# A nanobody against a MafI family immunity protein

The target was a MafI family immunity protein from Bernardetia, possibly just one domain of it.

Target sequence: MIFSRKNETKNLINSIINQAANLGLSNQNIIEVKEFVEYNESGIALELIITQIYEYEIKINKSFYEDVERLAKKFKMEEDNYSFLIELITD

The binder was a nanobody of 124 residues, numbered sequentially here rather than by an antibody scheme.

Starting design: QVQLQQSGGGLVQAGGSLRLSCAASGRTSSYNIYGWFRQAPGKEREFVGGIRRVPGRTTYADSVRGRFTISRDDAKATVYLQMNSLKPEDTAVYYCATGRFGSSAEIDEDYGIWGQGTQVTVSS

Modelled complex:
Amino acid sequence: MIFSRKNETKNLINSIINQAANLGLSNQNIIEVKEFVEYNESGIALELIITQIYEYEIKINKSFYEDVERLAKKFKMEEDNYSFLIELITD
Amino acid sequence: QVQLQQSGGGLVQAGGSLRLSCAASGRTSSYNIYGWFRQAPGKEREFVGGIRRVPGRTTYADSVRGRFTISRDDAKATVYLQMNSLKPEDTAVYYCATGRFGSSAEIDEDYGIWGQGTQVTVSS
């Protein structure tokens, strides 16, 4: 039984959460996102990060967007459910 | 805990218009997808249209495209279905529903919270 793929996904969502916190996502959103990850709802966690960053117009960098895109593709999210974050890239 | 309260509906002549409302209350932060479904007597429930609140993207069944429009009022936490050019075959009980992130707008099993239903009757 091999779990390396699950560990890679878990590491990426946790990195995205830490980056989102540093970019200014609220403490309340971070608590909710971590709760979803704890309950194996990392897809919901990612979408919550995406929508709250957009709704509050939090500026992001290209590296953060690329991490979000990579994880979204692993979750098979439709591109138009995250690509609108490109508007918020400032570098 | 999210609840959906529907309003609107009723009897209207063919060619007429109605607007249905779906007001959400409770902790809605993890619910981004709202869908409208309908069920005519003796038929399976079918998708009518849906909206992803962020970034505001809508999707419609082919049978209603161009006649029905979904909109939202975020201050009232309410989603609307504007139904124009109504036909007798639009007669059904209409349901709104909401799903968490990751839900498909068209798949009713992906929706966890449902409104009580509203009858729409279109007479010839």

The site lay almost entirely on the target's helices. It combined a largely nonpolar surface, including F36, I44, L48, T51, Y54 and F84, with the acidic residues E47, E55 and D80. The nanobody initially met it with its CDR2 and CDR3 loops.

All structures and binding changes here were computed by a predictive model, not measured. Each variant was made from, and compared with, the best design up to that point, called the working design. Swaps always refer to the binder.

## CDR3 and CDR1 against the helices

The first variant carried F101K. In CDR3, F101 had rested against the target's I44, E47, L48 and T51. The predicted call was reduced binding, so the starting design stayed. The model could not place the variant reliably. Lysine might seem a natural partner for E47, but it probably made a poor substitute for a ring lying among mostly uncharged side chains.

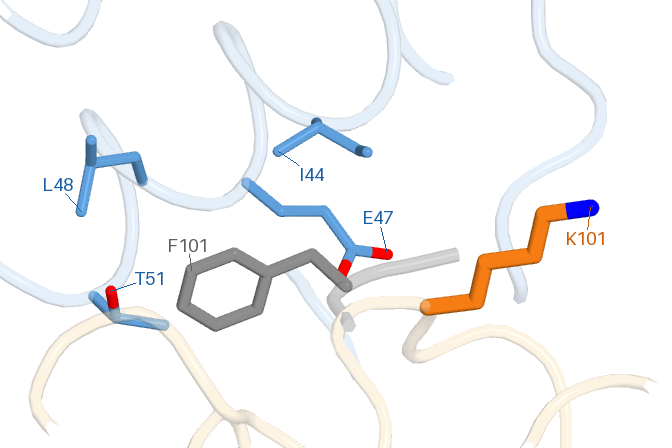
F101K overlaid on the earlier pose near target I44, E47, L48 and T51, with the old side chain gray, the new one orange and target residues blue. Dashes in these pictures mark polar contacts in a single prediction; the text counts only contacts that most of the models share.

Next came S29I in CDR1 together with S103G in CDR3. S29 had only grazed the target's E32 and L48, while S103 had no consistent partner. As a result of the pair, predicted affinity increased, and both swaps entered the working design. I29 settled against target L48, and G103 brushed target N81. Pairing isoleucine with leucine plausibly buried more nonpolar surface, but the gain could not be assigned to either swap alone.

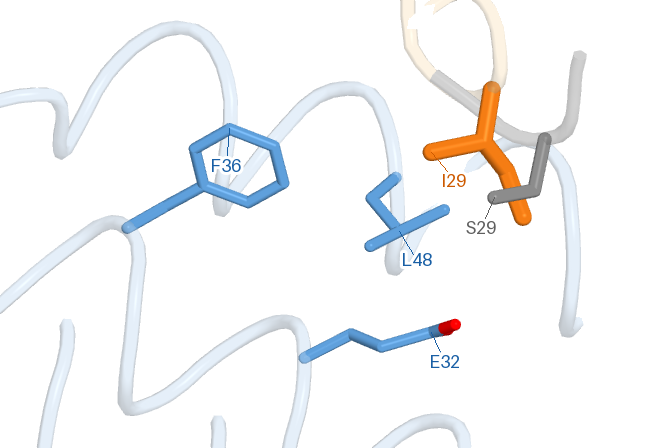
S29I with target E32, F36 and L48.

## CDR2 around target D80 and F84

R52S changed an arginine that, in the working design, formed a salt bridge with target D80 and a hydrogen bond to target N81. My read of the prediction was a large loss in affinity, and R52 stayed. No dependable pose emerged. Serine has neither the charge nor the reach of arginine, so it probably could not replace either interaction.

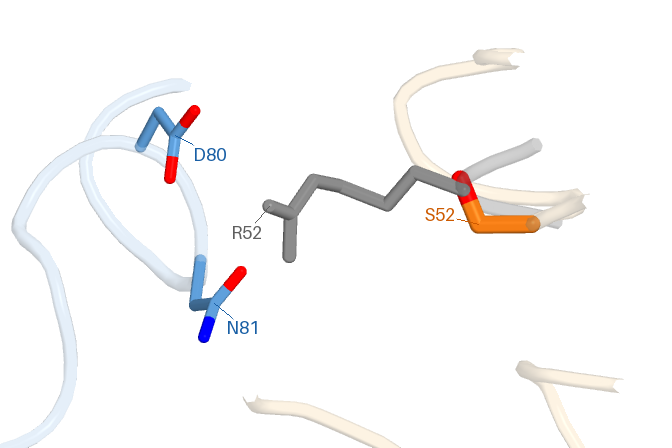
R52S with target D80 and N81.

V54N altered the binder valine nestled among the target's T51, Y54, E55 and F84. Given this swap, the model expected greatly diminished binding, and it was dropped. The arrangement of the complex became uncertain. Asparagine is not much larger than valine, but its amide needs hydrogen-bond partners, which a patch lined with aromatic rings may not have offered.

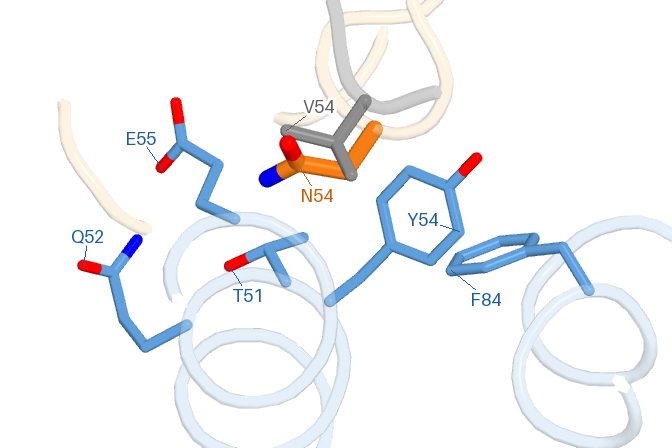
V54N overlaid on the earlier pose beside target T51, Y54, E55 and F84.

P55L replaced the neighboring proline, which lay against the target's Y54 and F84. The computed verdict was weaker binding, so proline remained. The variant had no trustworthy pose to inspect. Leucine is also nonpolar, which suggested that proline supplied something more, perhaps a compact fit against the rings or a restraint on the CDR2 backbone.

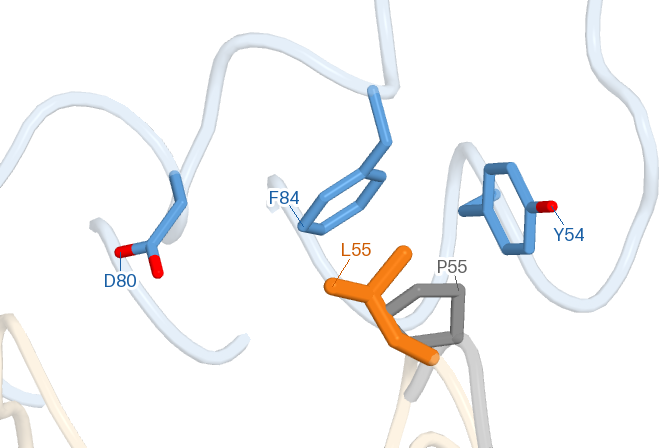
P55L overlaid on the earlier pose near target Y54, D80 and F84.

## Target E47 and the surrounding loop contacts

F101G removed the CDR3 ring, which by then lay against the target's G43, I44, E47, F75 and M77. With this swap, predicted affinity rose, and G101 joined the working design. Its backbone made a hydrogen bond to target E47, while binder V54 lost touch with target E55. Glycine allows backbone shapes that other residues resist, and this may have let the loop approach E47 more favorably. A side chain with many contacts was not necessarily the one the model preferred.

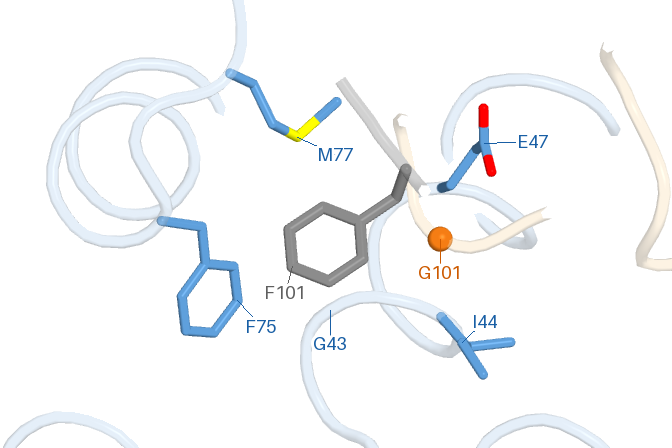
F101G with target G43, I44, E47, F75 and M77.

G101K then put lysine in place of the glycine whose backbone bonded to target E47. I read the prediction as a steep drop in affinity, and glycine was kept. The model found no convincing placement. As in the earlier lysine variant, a nearby acid did not make a positive charge useful, possibly because the loop could not aim the side chain toward it.

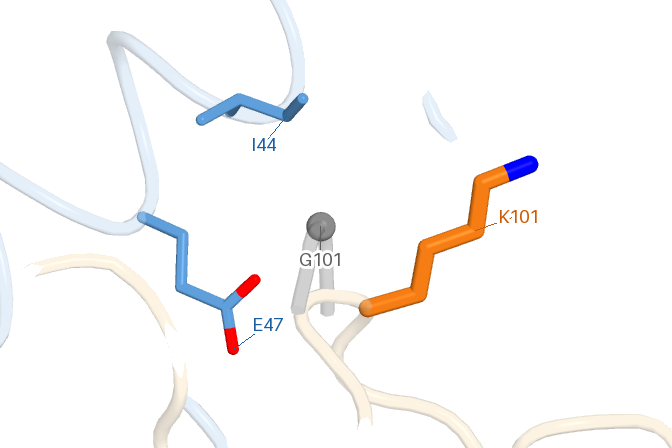
G101K with target I44 and E47.

R57N shortened a CDR2 residue that had been leaning on target D80. Given this change, the model expected diminished binding, so it was set aside. N57 made no lasting contact with the target. A short, neutral side chain presumably gave up both the reach to D80 and the attraction to its charge.

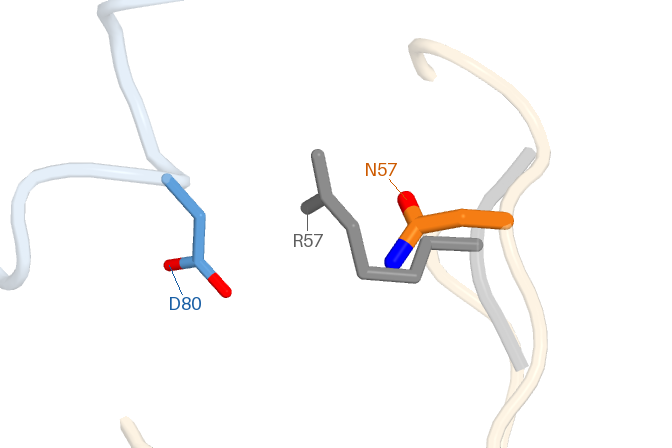
R57N with target D80.

The next variant combined N32P and V54I. In CDR1, N32 had touched target T51, while binder V54 sat against the target's T51, Y54 and F84. The predicted call was sharply reduced binding, and neither swap was kept. The pose could not be established. Proline might have distorted CDR1, or isoleucine's extra carbon might have crowded a snug spot, but the variant could not separate these possibilities.

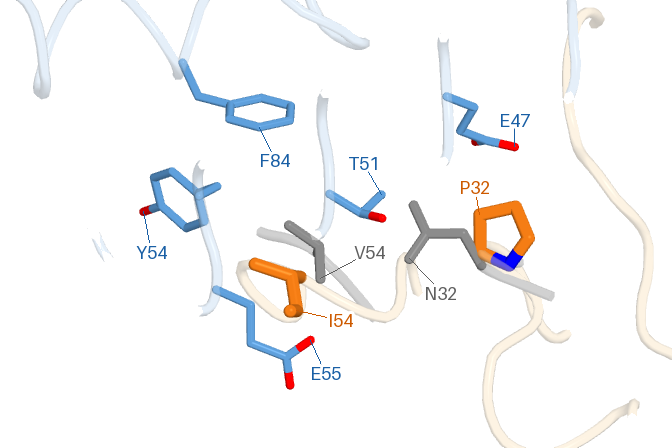
N32P and V54I overlaid on the earlier pose near target E47, T51, Y54, E55 and F84.

R100F changed the CDR3 arginine that lay along target I44. As a result, computed affinity fell a long way, and the working design was unchanged. The model did not settle on a binding geometry. Although I44 is hydrophobic, a rigid ring may have fitted it less well than arginine's flexible stem, and the swap also removed a positive charge facing an acidic site.

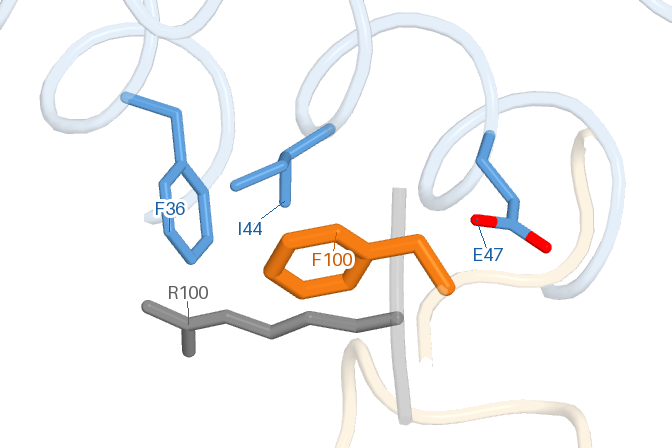
R100F with target F36, I44 and E47.

R100K made a milder change to the same arginine on target I44. My reading of the model was a probable loss in affinity, so R100 stayed again. K100 still lay against I44, and the contacts did not explain the decline. Since lysine kept the charge, arginine's greater length or flat guanidinium group may have mattered too.

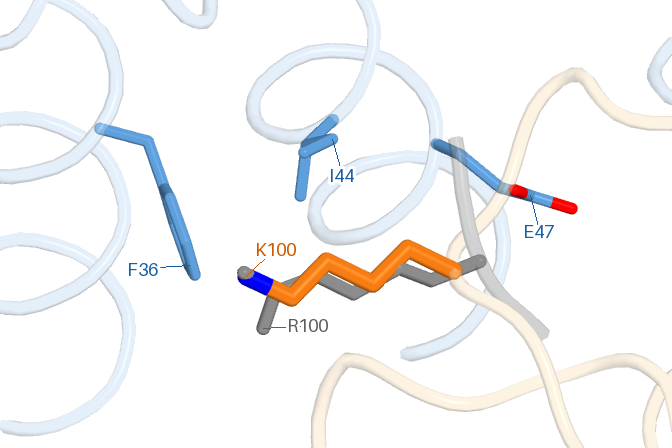
R100K with target F36, I44 and E47.

I29L was then paired with G101F. Binder I29 had rested on the target's L48 and Q52, and G101 had its backbone bond to target E47. Given both swaps, the model expected poorer binding, and neither was carried forward. L29 kept the same partners, while F101 lay against target G43, I44, E47 and M77 without the hydrogen bond. This agreed with the earlier preference for glycine, although leucine could also have contributed.

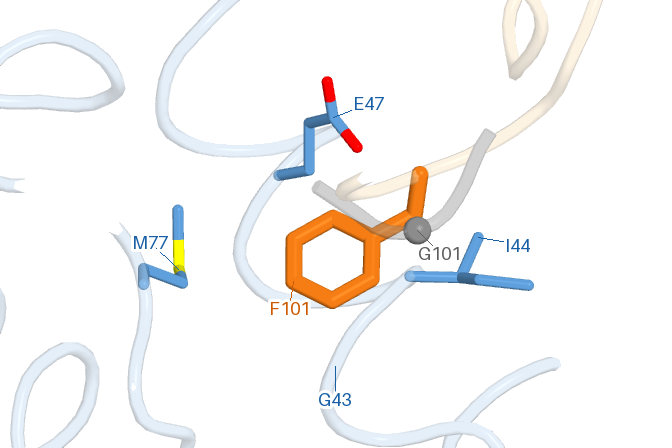
G101F with target G43, I44, E47 and M77.

## From target D80 across to F36 and M77

R57K exchanged one basic residue for another where the arginine touched target D80. The predicted call was enhanced binding, and K57 became part of the working design. The lysine formed a salt bridge with D80. Taken with the asparagine variant, this suggested a need for a long, positive side chain, with lysine placing its charge better than arginine.

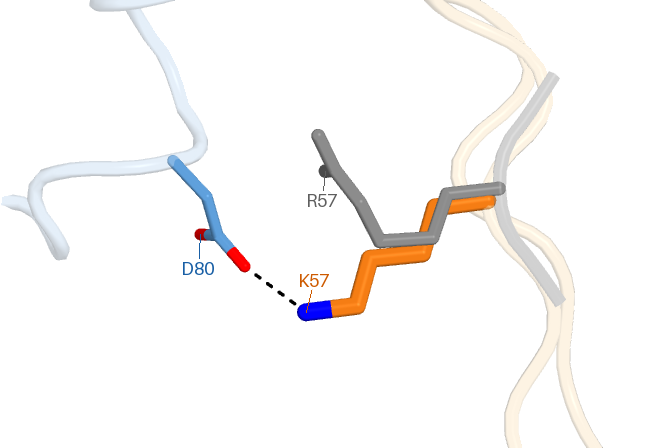
R57K with target D80.

V54H revisited the binder valine, now again touching target E55 as well as T51, Y54 and F84. With histidine there, modelled affinity decreased greatly, and valine was retained. No reliable complex was predicted. Histidine is both larger and more polar, so together with the asparagine result it pointed to a spot suited to a small nonpolar group.

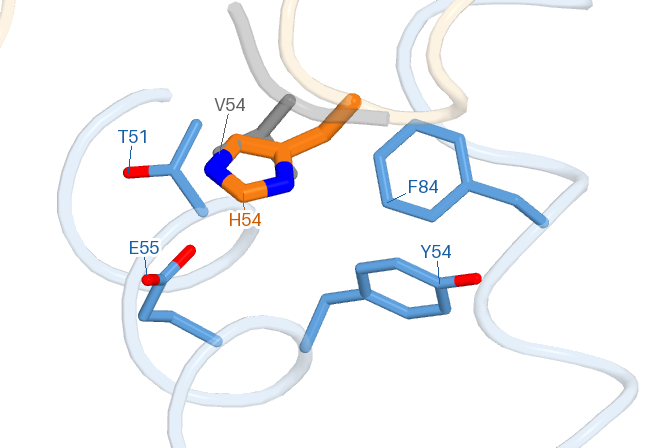
V54H with target T51, Y54, E55 and F84.

G101H placed another ring at the glycine that bonded through its backbone to target E47. I took the prediction as a major loss in affinity, and the swap was discarded. Yet H101 kept that bond and pressed against the target's E47 and T51, while binder R27 gained a salt bridge to target E35. These contacts did not account for the loss, and the E47 bond was evidently not sufficient by itself.

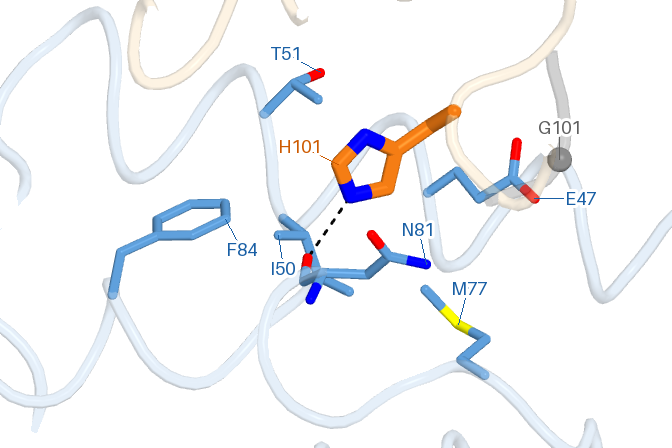
G101H, with the old binder overlaid on the new pose, near target E47, T51, M77, N81 and F84.

S30T added a methyl group to the CDR1 serine resting on target F36. Given this swap, the model expected weaker binding, so serine remained. T30 touched both F36 and I44 on the target. The added contact offered no clear explanation, though threonine's branch might have nudged the loop out of position.

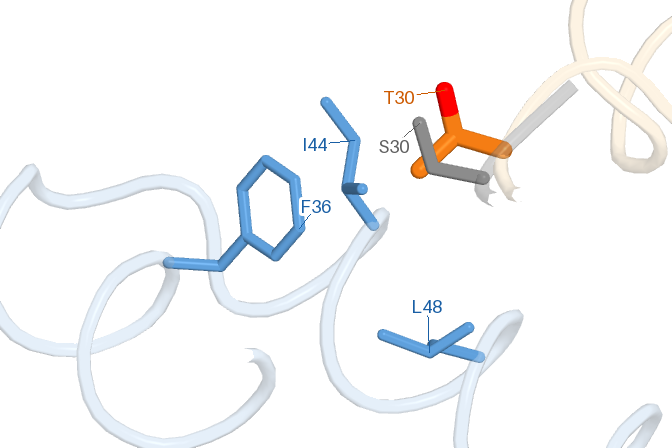
S30T with target F36, I44 and L48.

G102P changed the next glycine along CDR3, whose backbone also formed a hydrogen bond to target E47. The computed verdict was stronger binding, and P102 was carried forward. Proline has no backbone NH to donate, and it instead lay against the target's G43 and M77. Nonpolar packing and a stiffer loop probably outweighed the lost bond.

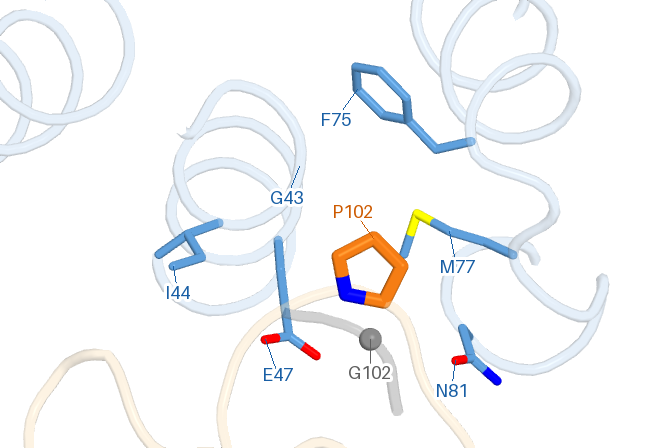
G102P with target G43, I44, E47, F75, M77 and N81.

G101K was tried again, now beside P102, with G101 still bonded to target E47. As a result of the swap, predicted affinity dropped heavily, and glycine stayed. K101 had no persistent contact with the target. Lysine had been disfavored in each setting, suggesting that this position could not put its long, charged side chain to use.

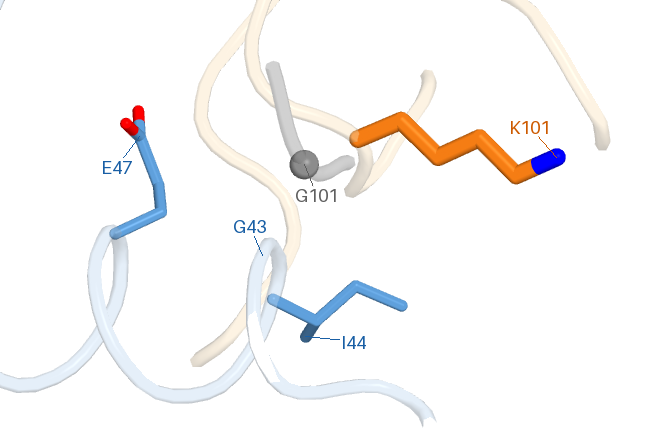
G101K with target G43, I44 and E47.

## The whole interface

The best design overall carried S29I, R57K, F101G, G102P and S103G. It was predicted to bind far better than the starting design, and its modelled interface was confident.

Final design: QVQLQQSGGGLVQAGGSLRLSCAASGRTISYNIYGWFRQAPGKEREFVGGIRRVPGKTTYADSVRGRFTISRDDAKATVYLQMNSLKPEDTAVYYCATGRGPGSAEIDEDYGIWGQGTQVTVSS

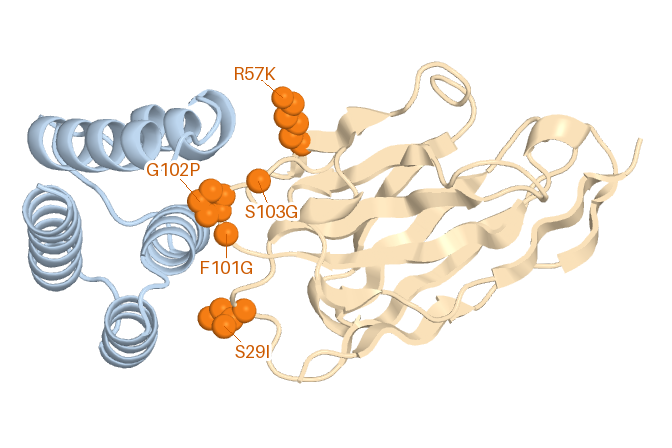
The final complex, with the target pale blue, the binder pale orange and side chains that differ from the start shown as orange spheres.

## What this target wants

The predictions favored positive binder residues facing the target's acids. In the final design, R52 paired with target E47 and hydrogen-bonded to target N81, K57 paired with target D80, and R53, which was never varied, paired with target E55. The binder's framework residue D74 also sat near target E55, a possible repulsion that went untested.

On the nonpolar surface, the model favored compact V54 and P55 against the target's Y54 and F84. In CDR1, it preferred serine to threonine against target F36. Binder N32 touched target T51 and I29 touched target L48 and Q52, though neither position was tested alone.

In CDR3, the predictions favored arginine at 100 along target I44, glycine at 101 with its backbone bonded to target E47, and proline at 102 against target G43 and M77.

They argued against short, neutral residues at binder positions 52 and 57, polar residues at 54, leucine at 55, phenylalanine or lysine at 100, and bulky side chains at 101, especially lysine or histidine. Added charge or extra contacts did not by themselves improve predicted binding, which appeared to depend on how well each loop could position them.